# Nanobody replacements at a helical site on the antitoxin RelB

A glutamate projects from a helix in the middle of the site examined here, on the addiction module antitoxin RelB from Geomonas. An aspartate adjoins it, with alanines and leucines to one side and an arginine and a histidine to the other.

Target sequence: MGLLDQLRETARSQHDAVGLPAWLVEDILALCAAPSLTEGRTELLGLLLRQVEEFDSYAGAGCFGDSVSAATIEGTLNRLRGH

Starting nanobody: QVQLQESGGGLVQAGGSLRLSCAASGSLDDAVYPGWYRQAPGKQRELVAAIFLDDFELYANSVKGRFTISRDNAANTVYLQMNSLKPEDTAVYYCNVYGLLNETVFERYWGQGTQVTVSS

Modelled complex:
């Protein structure tokens, strides 16, 4: 399996490593437990995974603006939950 | 249907400890994640801690290292051990369960809340 397992593992790792906020991790992990809600949404799940991988709690510490904010990740989550 | 009952709140001086308990009237099954939220006057309800099926523990940054969530599945009970309490921890603490409660609906079920007051 790929994206949901990767997403779960990455969200947990980013919480520990770079402080991905707990409320966002809770929402991501709940989504991973409900795979029927994400059926047919592989591209959007891939985007979410990349955003979680690139999260930077020290926004401005990234020398070349590849950092991703919590708000950006929440926006992608809302698209997955609402669309 | 799950009913949740919190206990263990009260008044405590800064630096003290409290242990909150949340008893469930039904089983905490595999599709739901118990947790604790709190709400201080004039503020939004915020996540404090959650525990997942593989015992992964999740904490708000403001309580990390001071609070510990645990569960006892045999007793249908979830606990929050709160150490090194500060006045800013003053809030109503709510037990909840979160997850997919029927095949199509994400829901969160709440207890009635227990007041924690930390005096300086």

The structures and binding effects described here may be plausible, but all are computed and none is measured. Numbering is sequential along each chain and follows no antibody scheme. Each mutant is made from, and compared with, the best design so far, called the incumbent. Residues belong to the nanobody unless marked as the target's.

## Positions across the CDR loops

The starting design has no reliable placement on the target, so its contacts are unknown. The first mutant combines Phe56→Leu/Glu103→Thr, in CDR2 and CDR3. It is predicted to bind worse. Its placement is also uncertain, leaving no structural explanation.

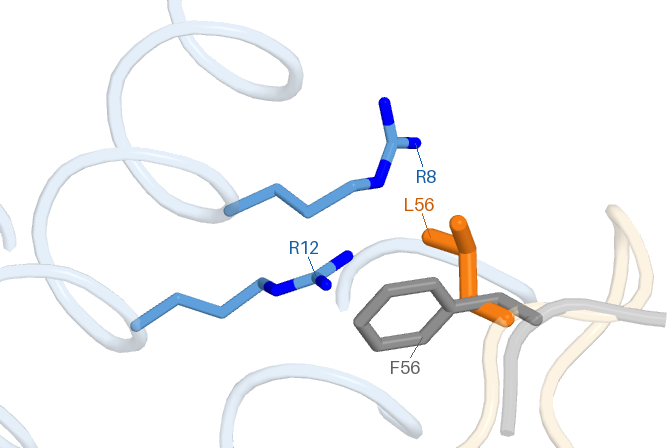
Phe56→Leu near target Arg8 and Arg12, with the old side chain overlaid in gray, the new one in orange and target residues in blue. Dashes in these pictures mark polar contacts in a single prediction; a bond that most other predictions lack is treated as absent in the text.

Asp54→Thr/Phe106→Tyr removes a charge from CDR2 and adds a hydroxyl to CDR3. Predicted affinity falls. No definite binding geometry emerges, and the effects of the two replacements cannot be separated.

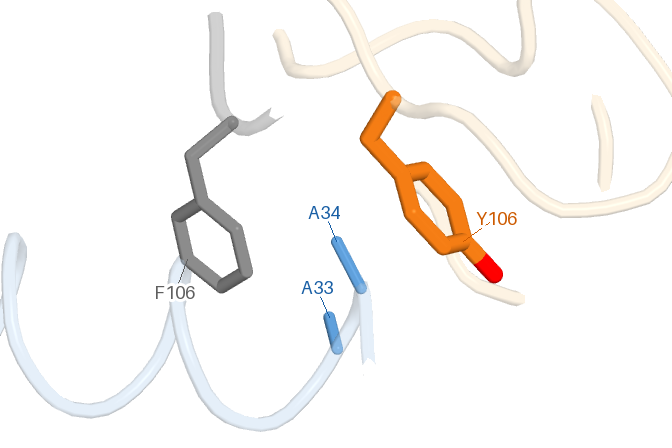
Phe106→Tyr, overlaid near target Ala33 and Ala34.

Asp30→Gly deletes an acidic side chain from CDR1. The replacement is predicted to be harmless but brings no gain, and it is not kept. Gly30 makes no lasting contact with the target, which may explain the indifference.

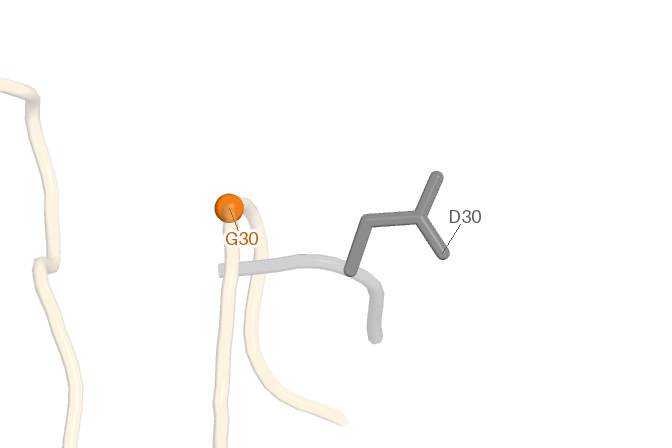
Asp30→Gly, overlaid, with no target residue close enough to draw.

Asp54→Trp exchanges the small CDR2 acid for a bulky aromatic ring. By the model, this mutant is less likely to bind. Its position on the target stays unresolved, so either lost charge or added bulk could be responsible.

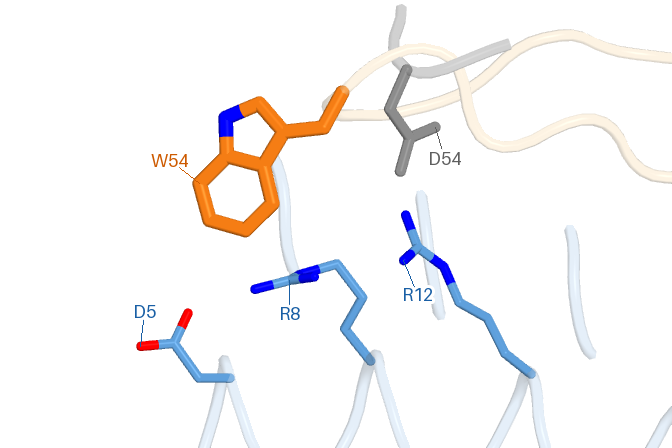
Asp54→Trp with target Asp5, Arg8 and Arg12.

Phe56→Tyr adds a hydroxyl to a CDR2 ring. The modelled interface improves, and this mutant becomes the incumbent. Tyr56 rests against target Arg12 and Leu29. Tyrosine probably suits this mixed surface, offering a ring to the leucine and a polar tip near the charged arginine.

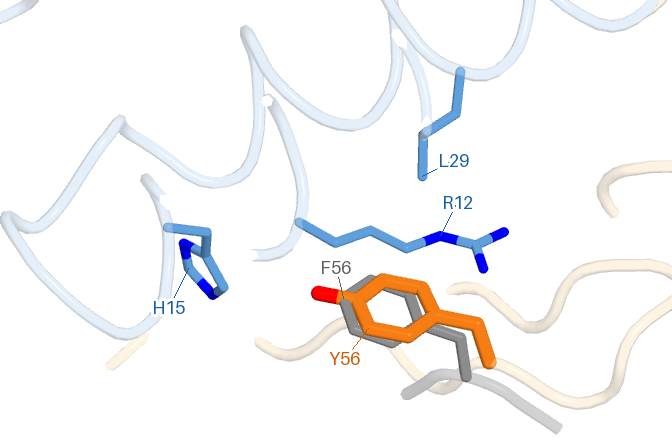
Phe56→Tyr with target Arg12, His15 and Leu29.

## CDR1 and CDR3 along the target helix

Tyr33→Ser/Phe106→Ile removes two aromatic rings. In CDR1, Tyr33 covers target Ala30 and Ala33, while Phe106 lies against target Ala30, Leu31, Leu37 and Arg81. Predicted affinity rises, and both replacements are carried forward. Ser33 forms a hydrogen bond to target Glu26, Ile106 has no consistent partner, and Val32 now covers the two alanines. Tyr98 loses its hydrogen bond to target Arg81, and Leu100 leaves target Leu37. Smaller side chains may let the loops settle differently on the helix, though neither replacement can be credited alone.

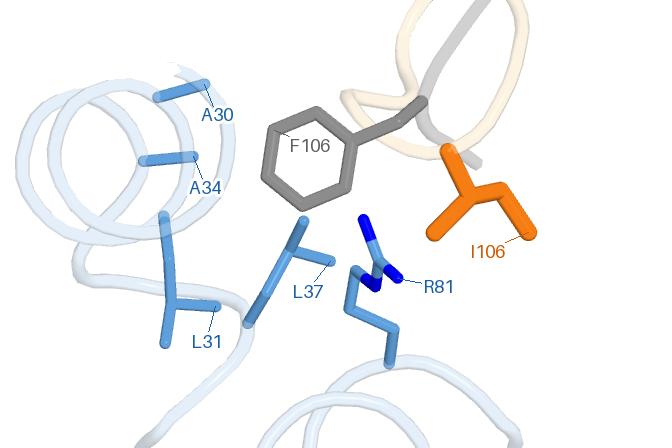
Phe106→Ile with target Ala30, Leu31, Ala34, Leu37 and Arg81.

Thr104→Asn alters a CDR3 residue that has no regular contact with the target. Predicted affinity is essentially unchanged, and the incumbent stays. Asn104 only grazes target Ser36 and Leu37, apparently too lightly to matter.

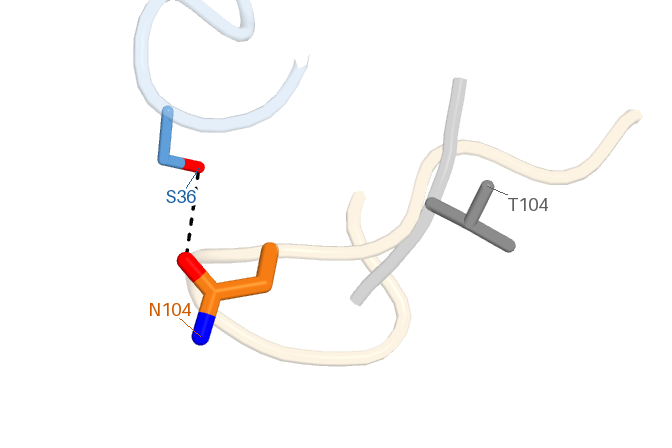
Thr104→Asn, overlaid beside target Ser36.

Arg108→Gln neutralizes the CDR3 residue that forms salt bridges with target Glu26 and Asp27. The mutant is predicted to bind far worse, and it can no longer be placed reliably. Glutamine can form hydrogen bonds, but it probably lacks the reach and positive charge that suit these adjacent acids.

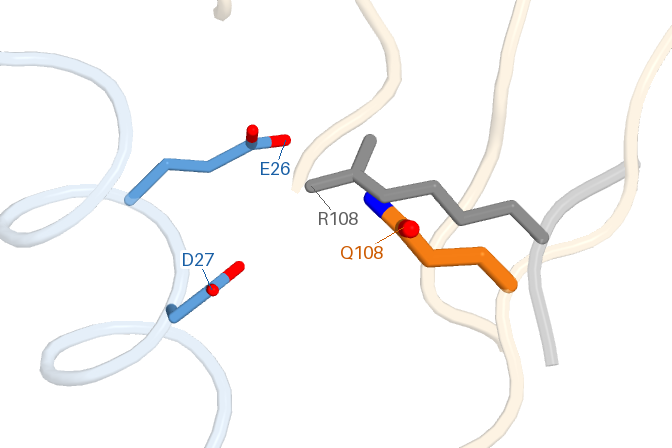
Arg108→Gln with target Glu26 and Asp27.

## Side chains around target Glu26

Phe52→Leu/Tyr98→Leu replaces rings in CDR2 and CDR3. Phe52 presses on target Glu26 and Leu29, while Tyr98 touches target Glu26 and Ala30 and hydrogen-bonds to target Asp27. The modelled interface deteriorates sharply. No dependable binding geometry remains, perhaps because leucine cannot reproduce the broad surface of one or both rings.

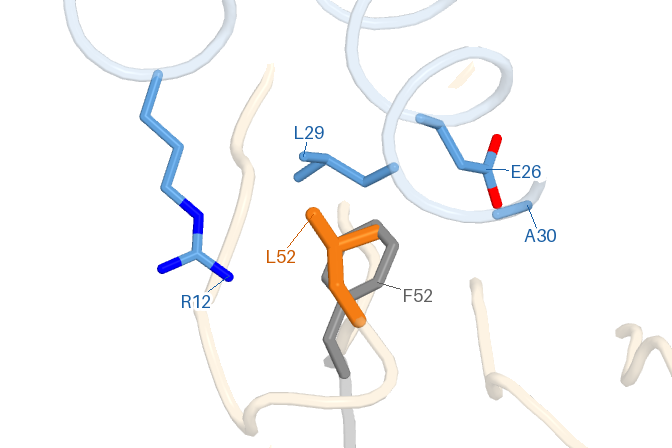
Phe52→Leu, overlaid near target Arg12, Glu26, Leu29 and Ala30.

Phe52→Leu/Val105→Ile pairs the same CDR2 replacement with a larger side chain in CDR3, where Val105 meets target Ala30 and Ala34. Predicted affinity falls steeply, and the placement is again uncertain. Loss of the Phe52 ring is the suspect common to both mutants, although neither isolates it.

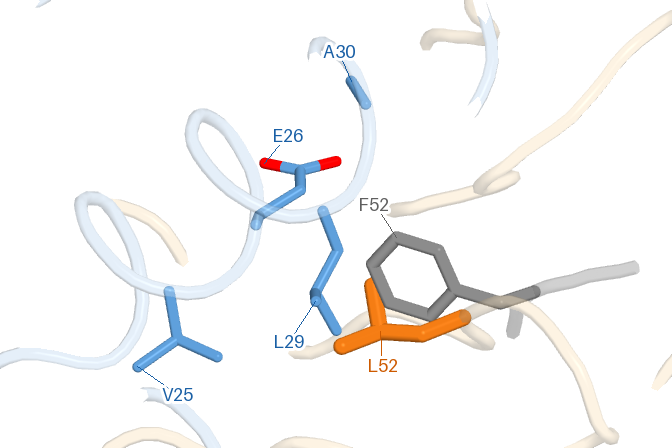
Phe52→Leu with target Val25, Glu26, Leu29 and Ala30.

Leu58→Arg puts a charge where a CDR2 leucine nestles among target His15, Ala22, Val25 and Glu26. The replacement is predicted to be very harmful, and the nanobody has no settled position. Despite the nearby glutamate, this partly nonpolar patch seems unable to accommodate a long, charged side chain that is costly to bury.

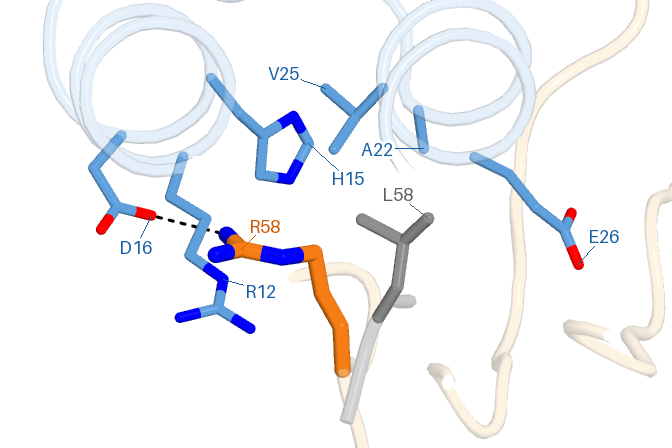
Leu58→Arg with target Arg12, His15, Asp16, Ala22, Val25 and Glu26.

## The target's alanine patch and Arg12

The next mutant is Val32→Ile/Pro34→Met/Thr104→Asn. In CDR1, Val32 sits on target Ala30 and Ala33, whereas neither nearby Pro34 nor Thr104 in CDR3 engages the target consistently. This combination is predicted to bind better and becomes the incumbent. Ile32 covers the same alanines, Met34 finds no stable partner, and Asn104 brushes target Ser36, Leu37 and His83. Isoleucine may fill the space over the alanines more fully, or removing proline may relax the backbone. Asn104 made no difference by itself earlier, but the source of the gain remains open.

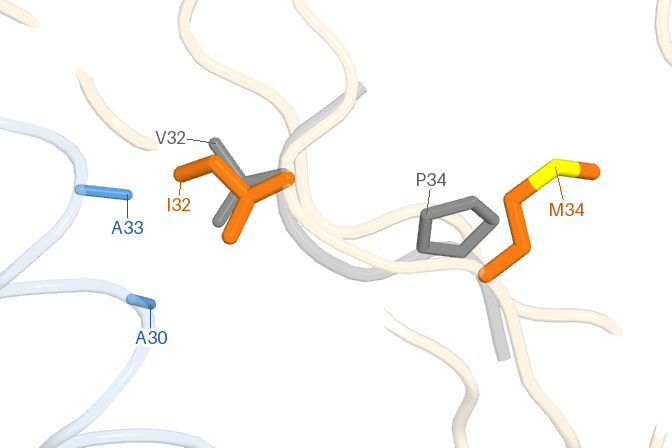
Val32→Ile/Pro34→Met with target Ala30 and Ala33.

Asp54→Asn/Tyr56→Phe acts around target Arg12, which forms a salt bridge with Asp54 and, along with target Leu29, supports Tyr56. The modelled interface deteriorates. Phe56 retains the ring contacts, but Asn54 no longer holds the arginine. The lost charge pair is a likely cause, and the missing hydroxyl may contribute.

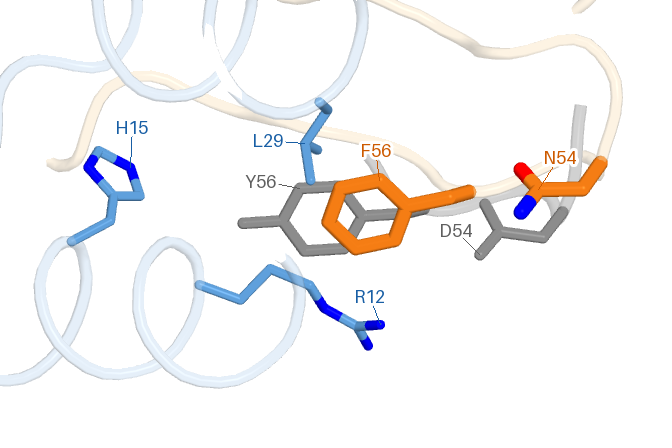
Asp54→Asn/Tyr56→Phe with target Arg12, His15 and Leu29.

Tyr56→Phe/Arg108→Pro removes the same hydroxyl together with the arginine that pairs with target Glu26 and Asp27. The model makes this mutant less likely to bind. Phe56 still meets target Arg12 and Leu29, but Pro108 is disengaged, and Tyr98 loses its hold on target Asp27 and Ala30. The broken salt bridges probably matter, as the glutamine replacement suggests, though their share is not isolated here.

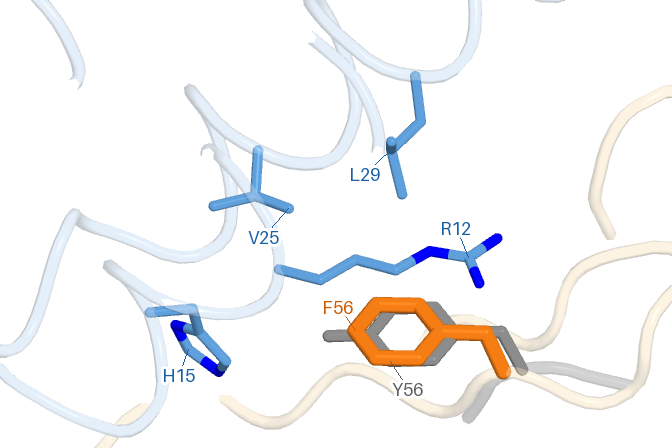
Tyr56→Phe with target Arg12, His15, Val25 and Leu29.

## The target surface from Glu26 to Leu37

Leu53→Ser/Tyr98→Leu changes a CDR2 leucine with no persistent contact, along with the tyrosine that touches target Glu26, Asp27 and Ala30. Predicted affinity rises, and both replacements are kept. Ser53 remains unengaged, Leu98 retains only the contact with target Glu26, and Asn104 now settles against target Leu37. Serine may suit a position away from the target, or CDR3 may seat better, but the contacts do not decide this. The tolerance of Leu98 here strengthens the suspicion against Phe52→Leu in the earlier pairing.

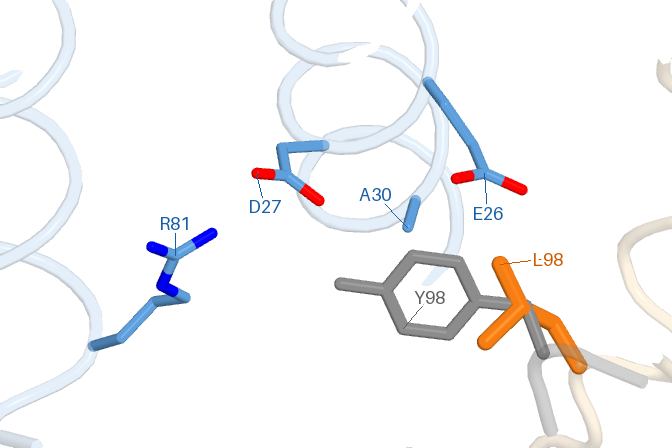
Tyr98→Leu with target Glu26, Asp27, Ala30 and Arg81.

Ile32→Leu/Val105→Thr reshapes the side chain over target Ala30 and Ala33 and adds polarity at position 105, which in this incumbent lacks a steady partner. The mutant is predicted to bind much worse. Leu32 only skims the alanines, Thr105 stays unengaged, and Asn104 slips off target Leu37. Hydrogen bonds absent from the incumbent appear, between Ser33 and target Glu26 and, through backbone, between Glu103 and target Ser36. They apparently fail to offset the looser packing, which either replacement could cause.

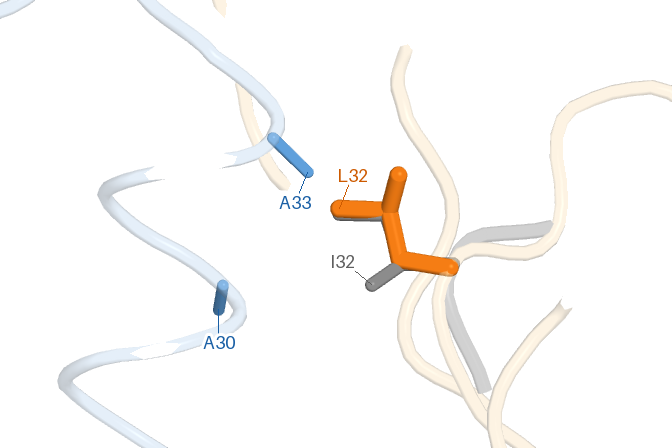
Ile32→Leu with target Ala30 and Ala33.

## The whole interface

The best design carries Val32→Ile/Tyr33→Ser/Pro34→Met/Leu53→Ser/Phe56→Tyr/Tyr98→Leu/Thr104→Asn/Phe106→Ile. It is predicted to bind far better than the starting nanobody, although its interface is modelled with only moderate confidence.

Final sequence: QVQLQESGGGLVQAGGSLRLSCAASGSLDDAISMGWYRQAPGKQRELVAAIFSDDYELYANSVKGRFTISRDNAANTVYLQMNSLKPEDTAVYYCNVLGLLNENVIERYWGQGTQVTVSS

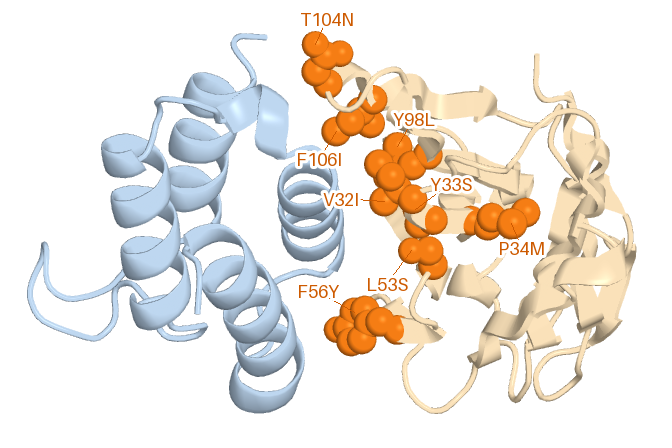
The final complex, with the target in pale blue, the nanobody in pale orange and side chains that differ from the start as orange spheres.

The predictions favor a binder that surrounds target Glu26 and matches the charges nearby. Arg108 pairs with target Glu26 and Asp27, and Asp54 with target Arg12. An aromatic Phe52 lies on target Glu26 and Leu29, Tyr56 spans target Arg12 and Leu29, and a nonpolar Leu58 covers target Ala22 and Val25. Leu98 and the framework residues Tyr37 and Leu47 also meet target Glu26, while Tyr59 and Lys64 hydrogen-bond to target His15.

Over the target's alanines, the models favor medium-sized aliphatic side chains, as in Ile32, Leu100 and Ile106, although none is tested alone. They argue against neutralizing Arg108, replacing Asp54, removing the Tyr56 hydroxyl or putting arginine at position 58. Less directly, paired replacements also warn against losing the Phe52 ring or loosening the fit of Ile32.